Researcher: The surface our binder covers is a mostly helical stretch, with adjoining loops, of an Rrf2 family transcriptional regulator from the Bacteroidota/Chlorobiota group.

The target: MSVFFSRQCEYAIQSIIYLAQKKEGQLTTIKEISSHLKIPFHFLGKIFQKLSRKKLLRSMKGVSGGFCLAKPADEIVLMDIILAVDGPDVMNLCVLGYKECSKTEPCPMHDEWKETKETFFASLNRKNIRAIGKNMKKEGYVGT

The starting 64-residue minibinder: DPEDEDEYNVQARRMLKLQYDLKREAKKAVRAMRKGDGKKAEKALERIRKILKQIRELARRINQ

Computed backbone of the complex, before any changes:
């Protein structure tokens, strides 16, 4: 659905930004994150397993368990999250969300979209999650 | 320097807004194409093109 990255990836970004606001090492439950961000509990479970496999989250089981960032938020860029959730094939998506433009006539947006993707993804390696979360919270933009 | 940080903050906020706007217009374009509404589809595609231009311009400033 999303143009640059999936709905799962959007949820992952929001969750990591939320976790970045916690004290370093503070464990947060999926239940809390699900309630705060209004994301279905089971959906977050799948997403968080992907993020843990890519060493973006750390988990602990049990009554006092939960999730926290596996490394400082200023060491996580948006591209890390996109690749962990959607994989490298996300860069091949059409602007309308189609998987492969080569199976149809080239869409009228093809060249403009290609240039935009290259420029956009380059910029994602320059912004860390702490900076993005701070700005979004300050403007009240996140979640609207 | 606080002025440099403020410029960075403005750029970051604008990029995320453009991404959300692009997502909204892409949904409109797909919906219109499914309905066979060529007029609405073309209008949404025109808005997408303008948003893509703004994203490229902003990303070049960020990459600078």
């Amino acid at each position: 659905m999303s143009v640059f990255f999936s709905r799962q990836c959007e949820y992952a970004i929001q969750s990591i930004i939320y976790l970045a606001q916690k004290k370093e090492g503070q464990l947060t439950t999926i239940k809390e994150i699900s309630s705060h961000l209004k994301i279905p509990f089971h959906f977050l479970g799948k997403i968080f397993q992907k993020l843990s496999r890519k060493k973006l989250l750390r988990s602990m089981k049990g009554v006092s368990g939960g999730f926290c960032l596996a490394k400082p938020a200023d060491e996580i860029v948006l591209m890390d999250i996109i690749l962990a959730v959607d994989g490298p094939d996300v860069m091949n998506l059409c602007v309308l969300g189609y998987k492969e433009c080569s199976k149809t006539e080239p869409c009228p947006m093809h060249d403009e979209w290609k240039e935009t993707k290259e420029t956009f993804f380059a910029s994602l390696n320059r912004k860390n999650i702490r900076a993005i979360g701070k700005n979004m919270k300050k403007e009240g933009y996140v979640g609207t | 320097d606080p002025e440099d940080e403020d410029e960075y903050n403005v750029q970051a906020r604008r990029m995320l807004k453009l991404q959300y706007d692009l997502k909204r217009e892409a949904k409109k374009a797909v919906r219109a194409m499914r309905k066979g509404d060529g007029k609405k589809a073309e209008k949404a595609l025109e808005r997408i093109r303008k948003i893509l231009k703004q994203i490229r311009e902003l990303a070049r400033r960020i990459n600078q």

Modeller: All structures and outcomes here are computed predictions, not assay measurements. Each round is compared with the template, the best design so far. The first template has two helices and no reliable placement on the target.

Researcher: What do D6N, R56M and Q64N do to affinity?

Modeller: They leave predicted affinity about the same. Neither version docks convincingly, so contacts explain nothing, and the template stays.

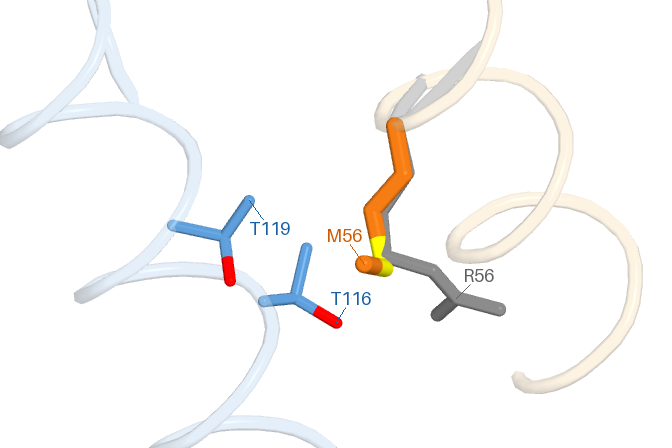
R56M near target T116 and T119, with the old binder overlaid on the new pose, the old side chain gray, the new orange and target residues blue. The close-ups each come from a single predicted structure, whose polar contacts are dashed; the text counts only contacts that most of the models share.

Researcher: How would you rate L22E?

Modeller: Most likely neutral for binding. The first-helix glutamate lies against the target's V3 and V95, greasy partners that offer its charge nothing. It is not kept.

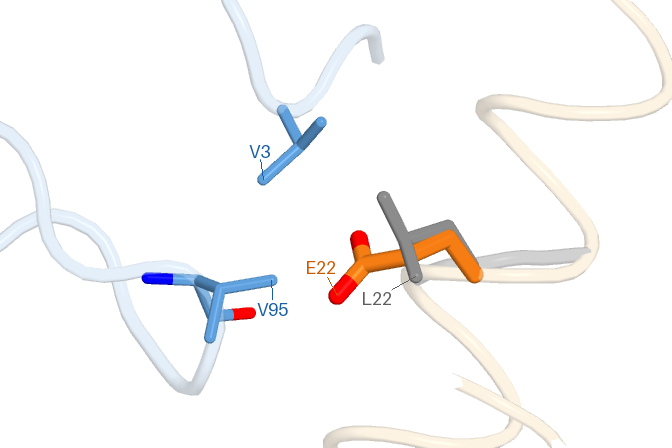
L22E near target V3 and V95, with the old binder overlaid on the new pose.

Researcher: Are R49L, I55Y and Q64R favourable or unfavourable?

Modeller: Unfavourable for predicted binding, so they are dropped. The placement remains uncertain, and no single substitution can be blamed.

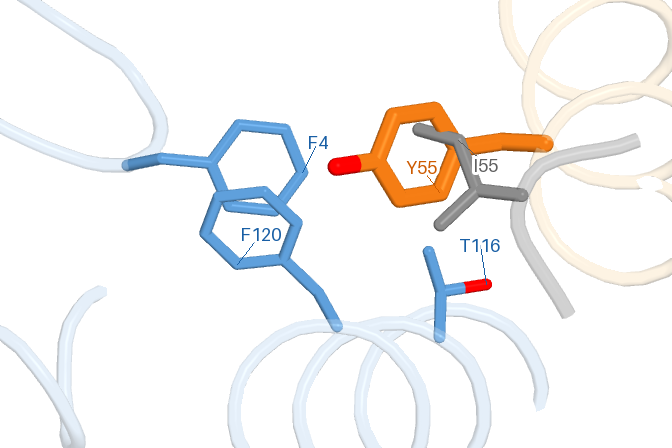
I55Y with target F4, T116 and F120.

Researcher: If L52M were the only difference, would binding remain the same?

Modeller: No, it is predicted to increase. The binder now settles into place, with this second-helix methionine against the target's M109, E112, W113 and T116. Its longer, flexible side chain probably fits that patch better than branched leucine. This becomes the template.

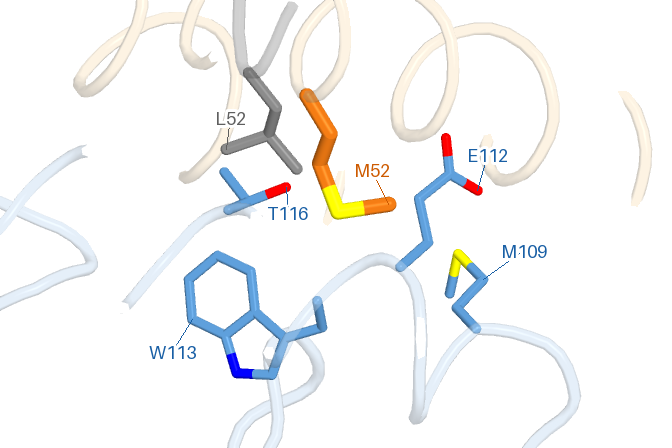
L52M with target M109, E112, W113 and T116.

Researcher: Do D6K and I62V damage the interface?

Modeller: No, modelled binding holds, and the template stays. Position 6 gives up a salt bridge to the target's K138 but escapes the like charge of E139, which may even out. Valine keeps touching target S123 and lets go of R126, whose backbone hydrogen bond passes to binder N63.

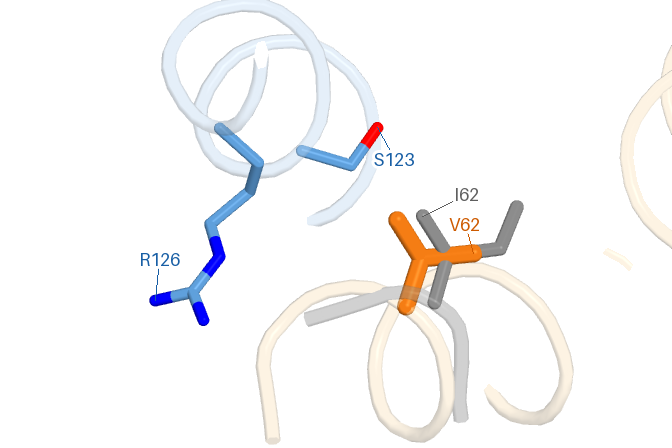
I62V with target S123 and R126.

Researcher: What does L22F do to affinity?

Modeller: It reduces predicted affinity and is discarded. In the template, leucine nestles against the target's V3, V95 and W113. With phenylalanine the docking becomes uncertain, suggesting the ring is too bulky.

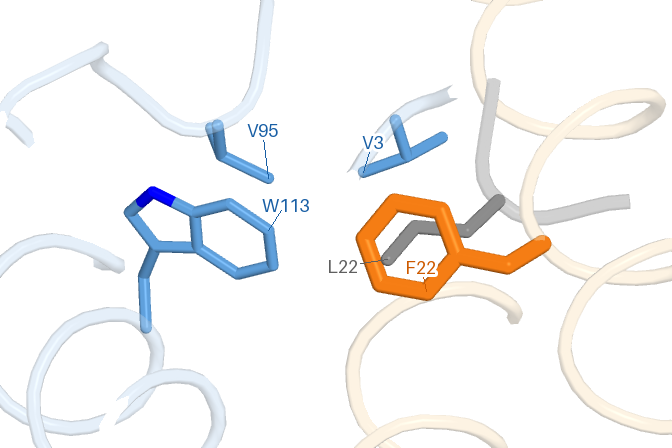
L22F with target V3, V95 and W113.

Researcher: How do you rate Y20S with I55F?

Modeller: Most likely harmful to binding, so neither stays. Binder Y20 only grazes target M1, whereas I55 rests on target F4 and T116; with both replaced, the placement is unreliable. Both aromatics tried at 55 accompany losses, hinting at crowding, though neither comes alone.

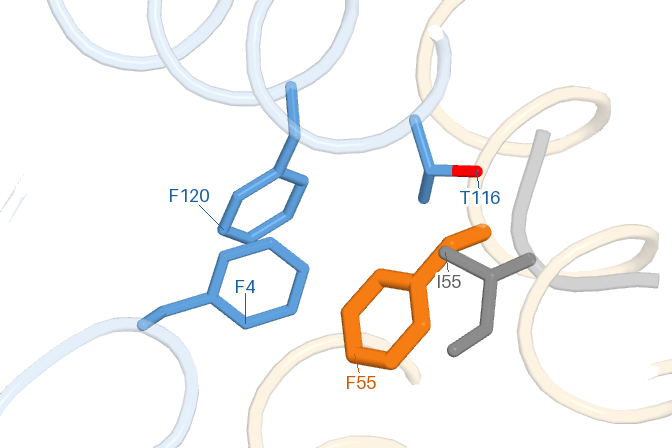
I55F with target F4, T116 and F120.

Researcher: Are E5N, Y8W and I48V favourable?

Modeller: They look neutral in the predictions and are set aside. Tryptophan extends position 8's reach from the target's K127 to I132 and N135, but position 5 trades its salt bridge with K138 for a touch on N135. Valine, like isoleucine, meets target M109. Gains and losses may cancel.

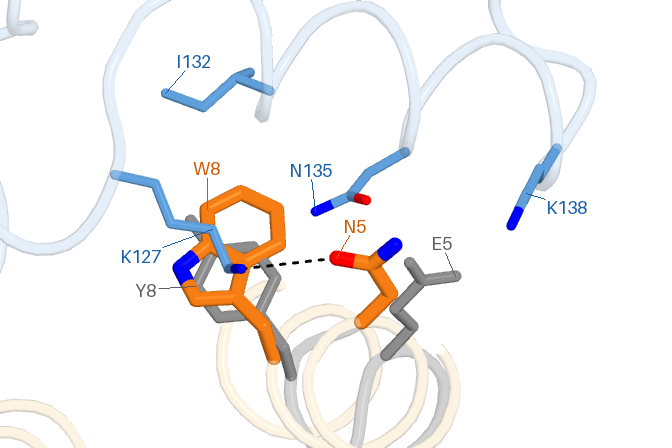
Y8W and E5N with target K127, I132, N135 and K138.

Researcher: With only P2Q and L22W changed, would binding remain the same?

Modeller: No, it is predicted to fall sharply, and the template stands. The binder no longer docks reliably. Its proline merely brushes target K138, so I suspect tryptophan, larger still than phenylalanine, overfills leucine's place by target V3, V95 and W113.

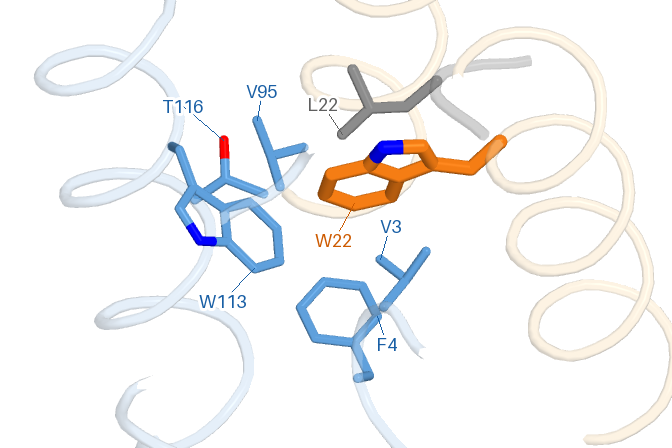
L22W with target V3, F4, V95, W113 and T116.

Researcher: Do D4E, Y8N and M52L damage the interface?

Modeller: Yes, predicted binding suffers, so they go. Leucine keeps the target's E112, W113 and T116 but misses M109. Asparagine hydrogen-bonds to target K127 where the ring used to lean, and position 4 stays unengaged. The loss fits the earlier preference for methionine, though Y8N may contribute.

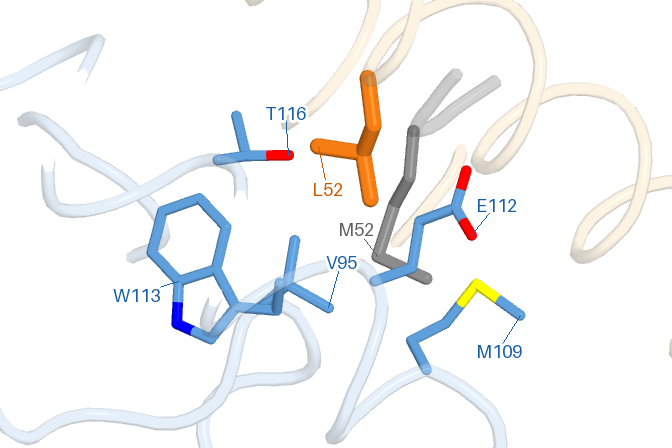
M52L with target V95, M109, E112, W113 and T116.

Researcher: What do R60K, I62Y and N63Q do to affinity?

Modeller: Predicted affinity hardly moves, and the template stays. Lysine swaps a salt bridge with the target's E115 for contact with T119. Tyrosine retains target R126 but loses S123, while glutamine shifts a hydrogen bond from the backbone of S123 to that of T119. This end of the binder seems tolerant.

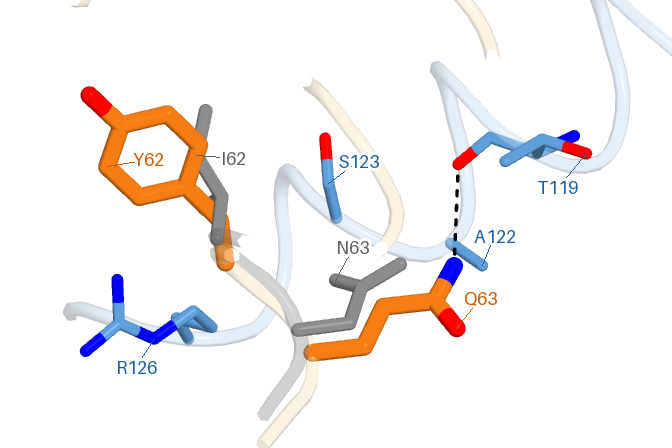
N63Q and I62Y with target T119, A122, S123 and R126.

Researcher: How would you rate Y8F, Q11A and Q19G?

Modeller: Most likely a large benefit to binding, and they enter the template. Without the hydroxyl, the ring at 8 adds the target's hydrophobic L124 and I132 to K127. Position 19 gives up contacts with target S2 and F4 for a backbone-to-backbone hydrogen bond with V3, perhaps because glycine allows a closer approach. Position 11 has no lasting contact either way. The credit cannot be divided.

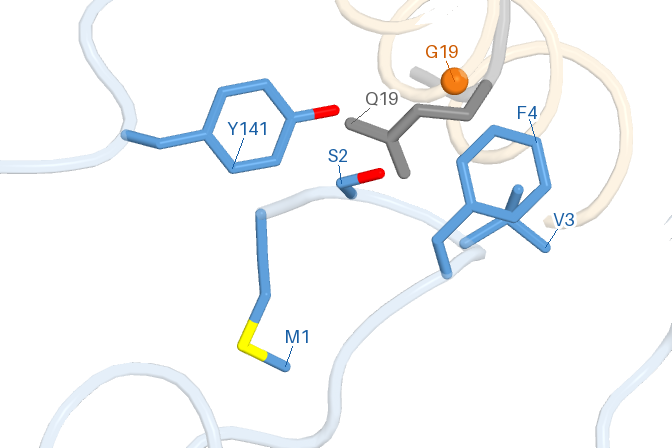
Q19G with target M1, S2, V3, F4 and Y141.

Researcher: Is M52S favourable or unfavourable?

Modeller: Strongly unfavourable for predicted binding, so methionine stays. Serine hydrogen-bonds to the target's T116 but abandons E112 and W113, and binder F8 slips off target L124. One polar bond apparently cannot replace a well-filled patch.

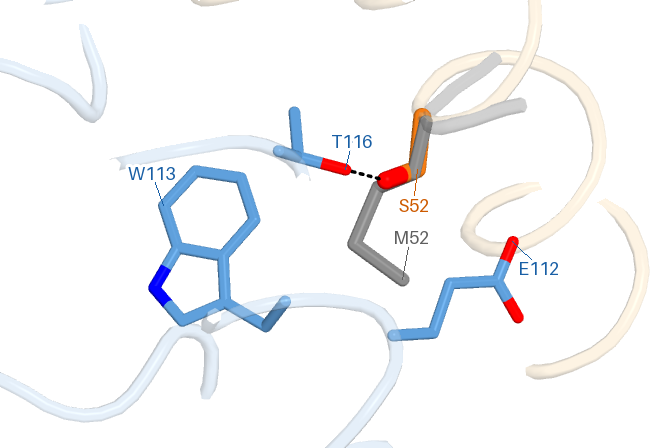
M52S with target E112, W113 and T116.

Researcher: If D6K, N9V and N63L were the only differences, would binding remain the same?

Modeller: No, it is expected to increase, and the template takes all three. Both asparagines trade hydrogen bonds for nonpolar contact: valine meets the target's I132 and N135, and leucine lies along A122, S123 and R126. Binder E5 also gains a salt bridge to target K134. The lysine only skims target N135, so the hydrophobic pair seems the likelier cause.

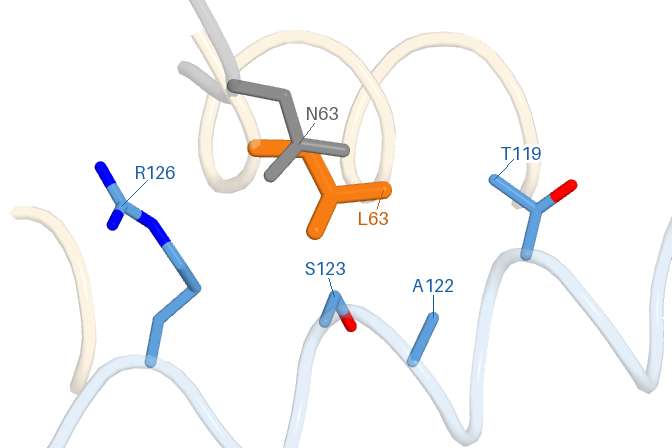
N63L with target T119, A122, S123 and R126.

Researcher: Do D4S, R13Y and L16I damage the interface?

Modeller: No, predicted binding holds, but they are not adopted. Serine gains a hydrogen bond to the target's K127. Against that, position 13 leaves target M136 and just grazes T144, while isoleucine keeps target F5 but loses F120.

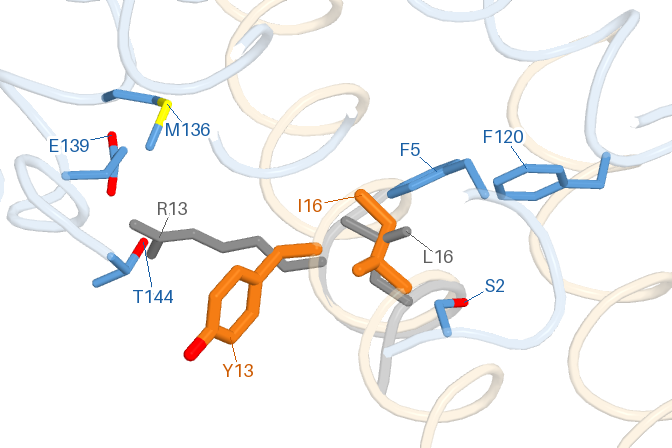
L16I and R13Y with target S2, F5, F120, M136, E139 and T144.

Researcher: What do A12F and R13L do to affinity?

Modeller: They raise predicted affinity and are kept. Alanine makes no lasting contact, whereas phenylalanine reaches the target's L78 and L124. Leucine keeps arginine's contact with target M136 and adds Y141. Both plausibly bury more hydrophobic surface, though neither is isolated.

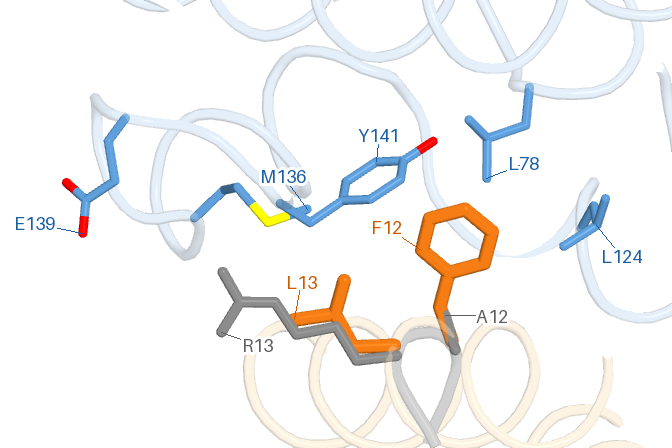
R13L and A12F with target L78, L124, M136, E139 and Y141.

Researcher: Which design is best overall?

Modeller: The one carrying D6K, Y8F, N9V, Q11A, A12F, R13L, Q19G, L52M and N63L. It is predicted to bind far better than the start, with a confidently modelled interface.

Its sequence: DPEDEKEFVVAFLRMLKLGYDLKREAKKAVRAMRKGDGKKAEKALERIRKIMKQIRELARRILQ

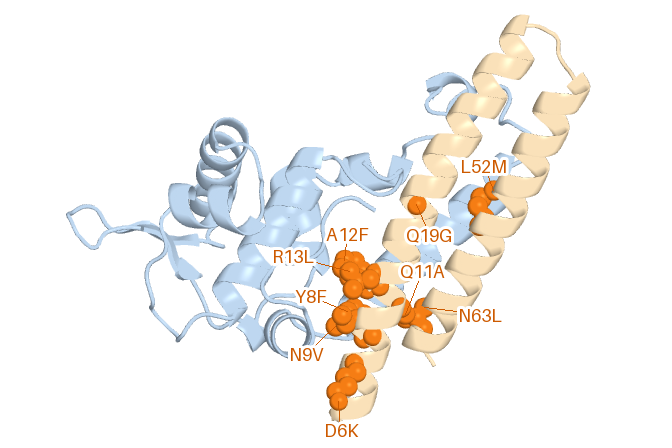
The final complex, with the target pale blue, the binder pale orange and side chains that differ from the start as orange spheres.

Researcher: So what does this target want from a binder?

Modeller: The predictions favour well-fitted hydrophobic side chains on both helices. The clearest case is methionine at 52, against the target's M109 and W113. On the first helix, they favour phenylalanines at 8 and 12 by target L78 and L124, aliphatic residues at 9 and 13 by I132, M136 and Y141, and glycine at 19 beside V3, although these arrive in groups.

Binder L22, I55 and L63 add nonpolar contact. Charged side chains pair with the target too: binder E5 with target K134, R49 and R56 with E112, and R60 with E115.

The predictions argue against aromatic rings at 22, probably also at 55, and against shortening 52, even to gain a hydrogen bond.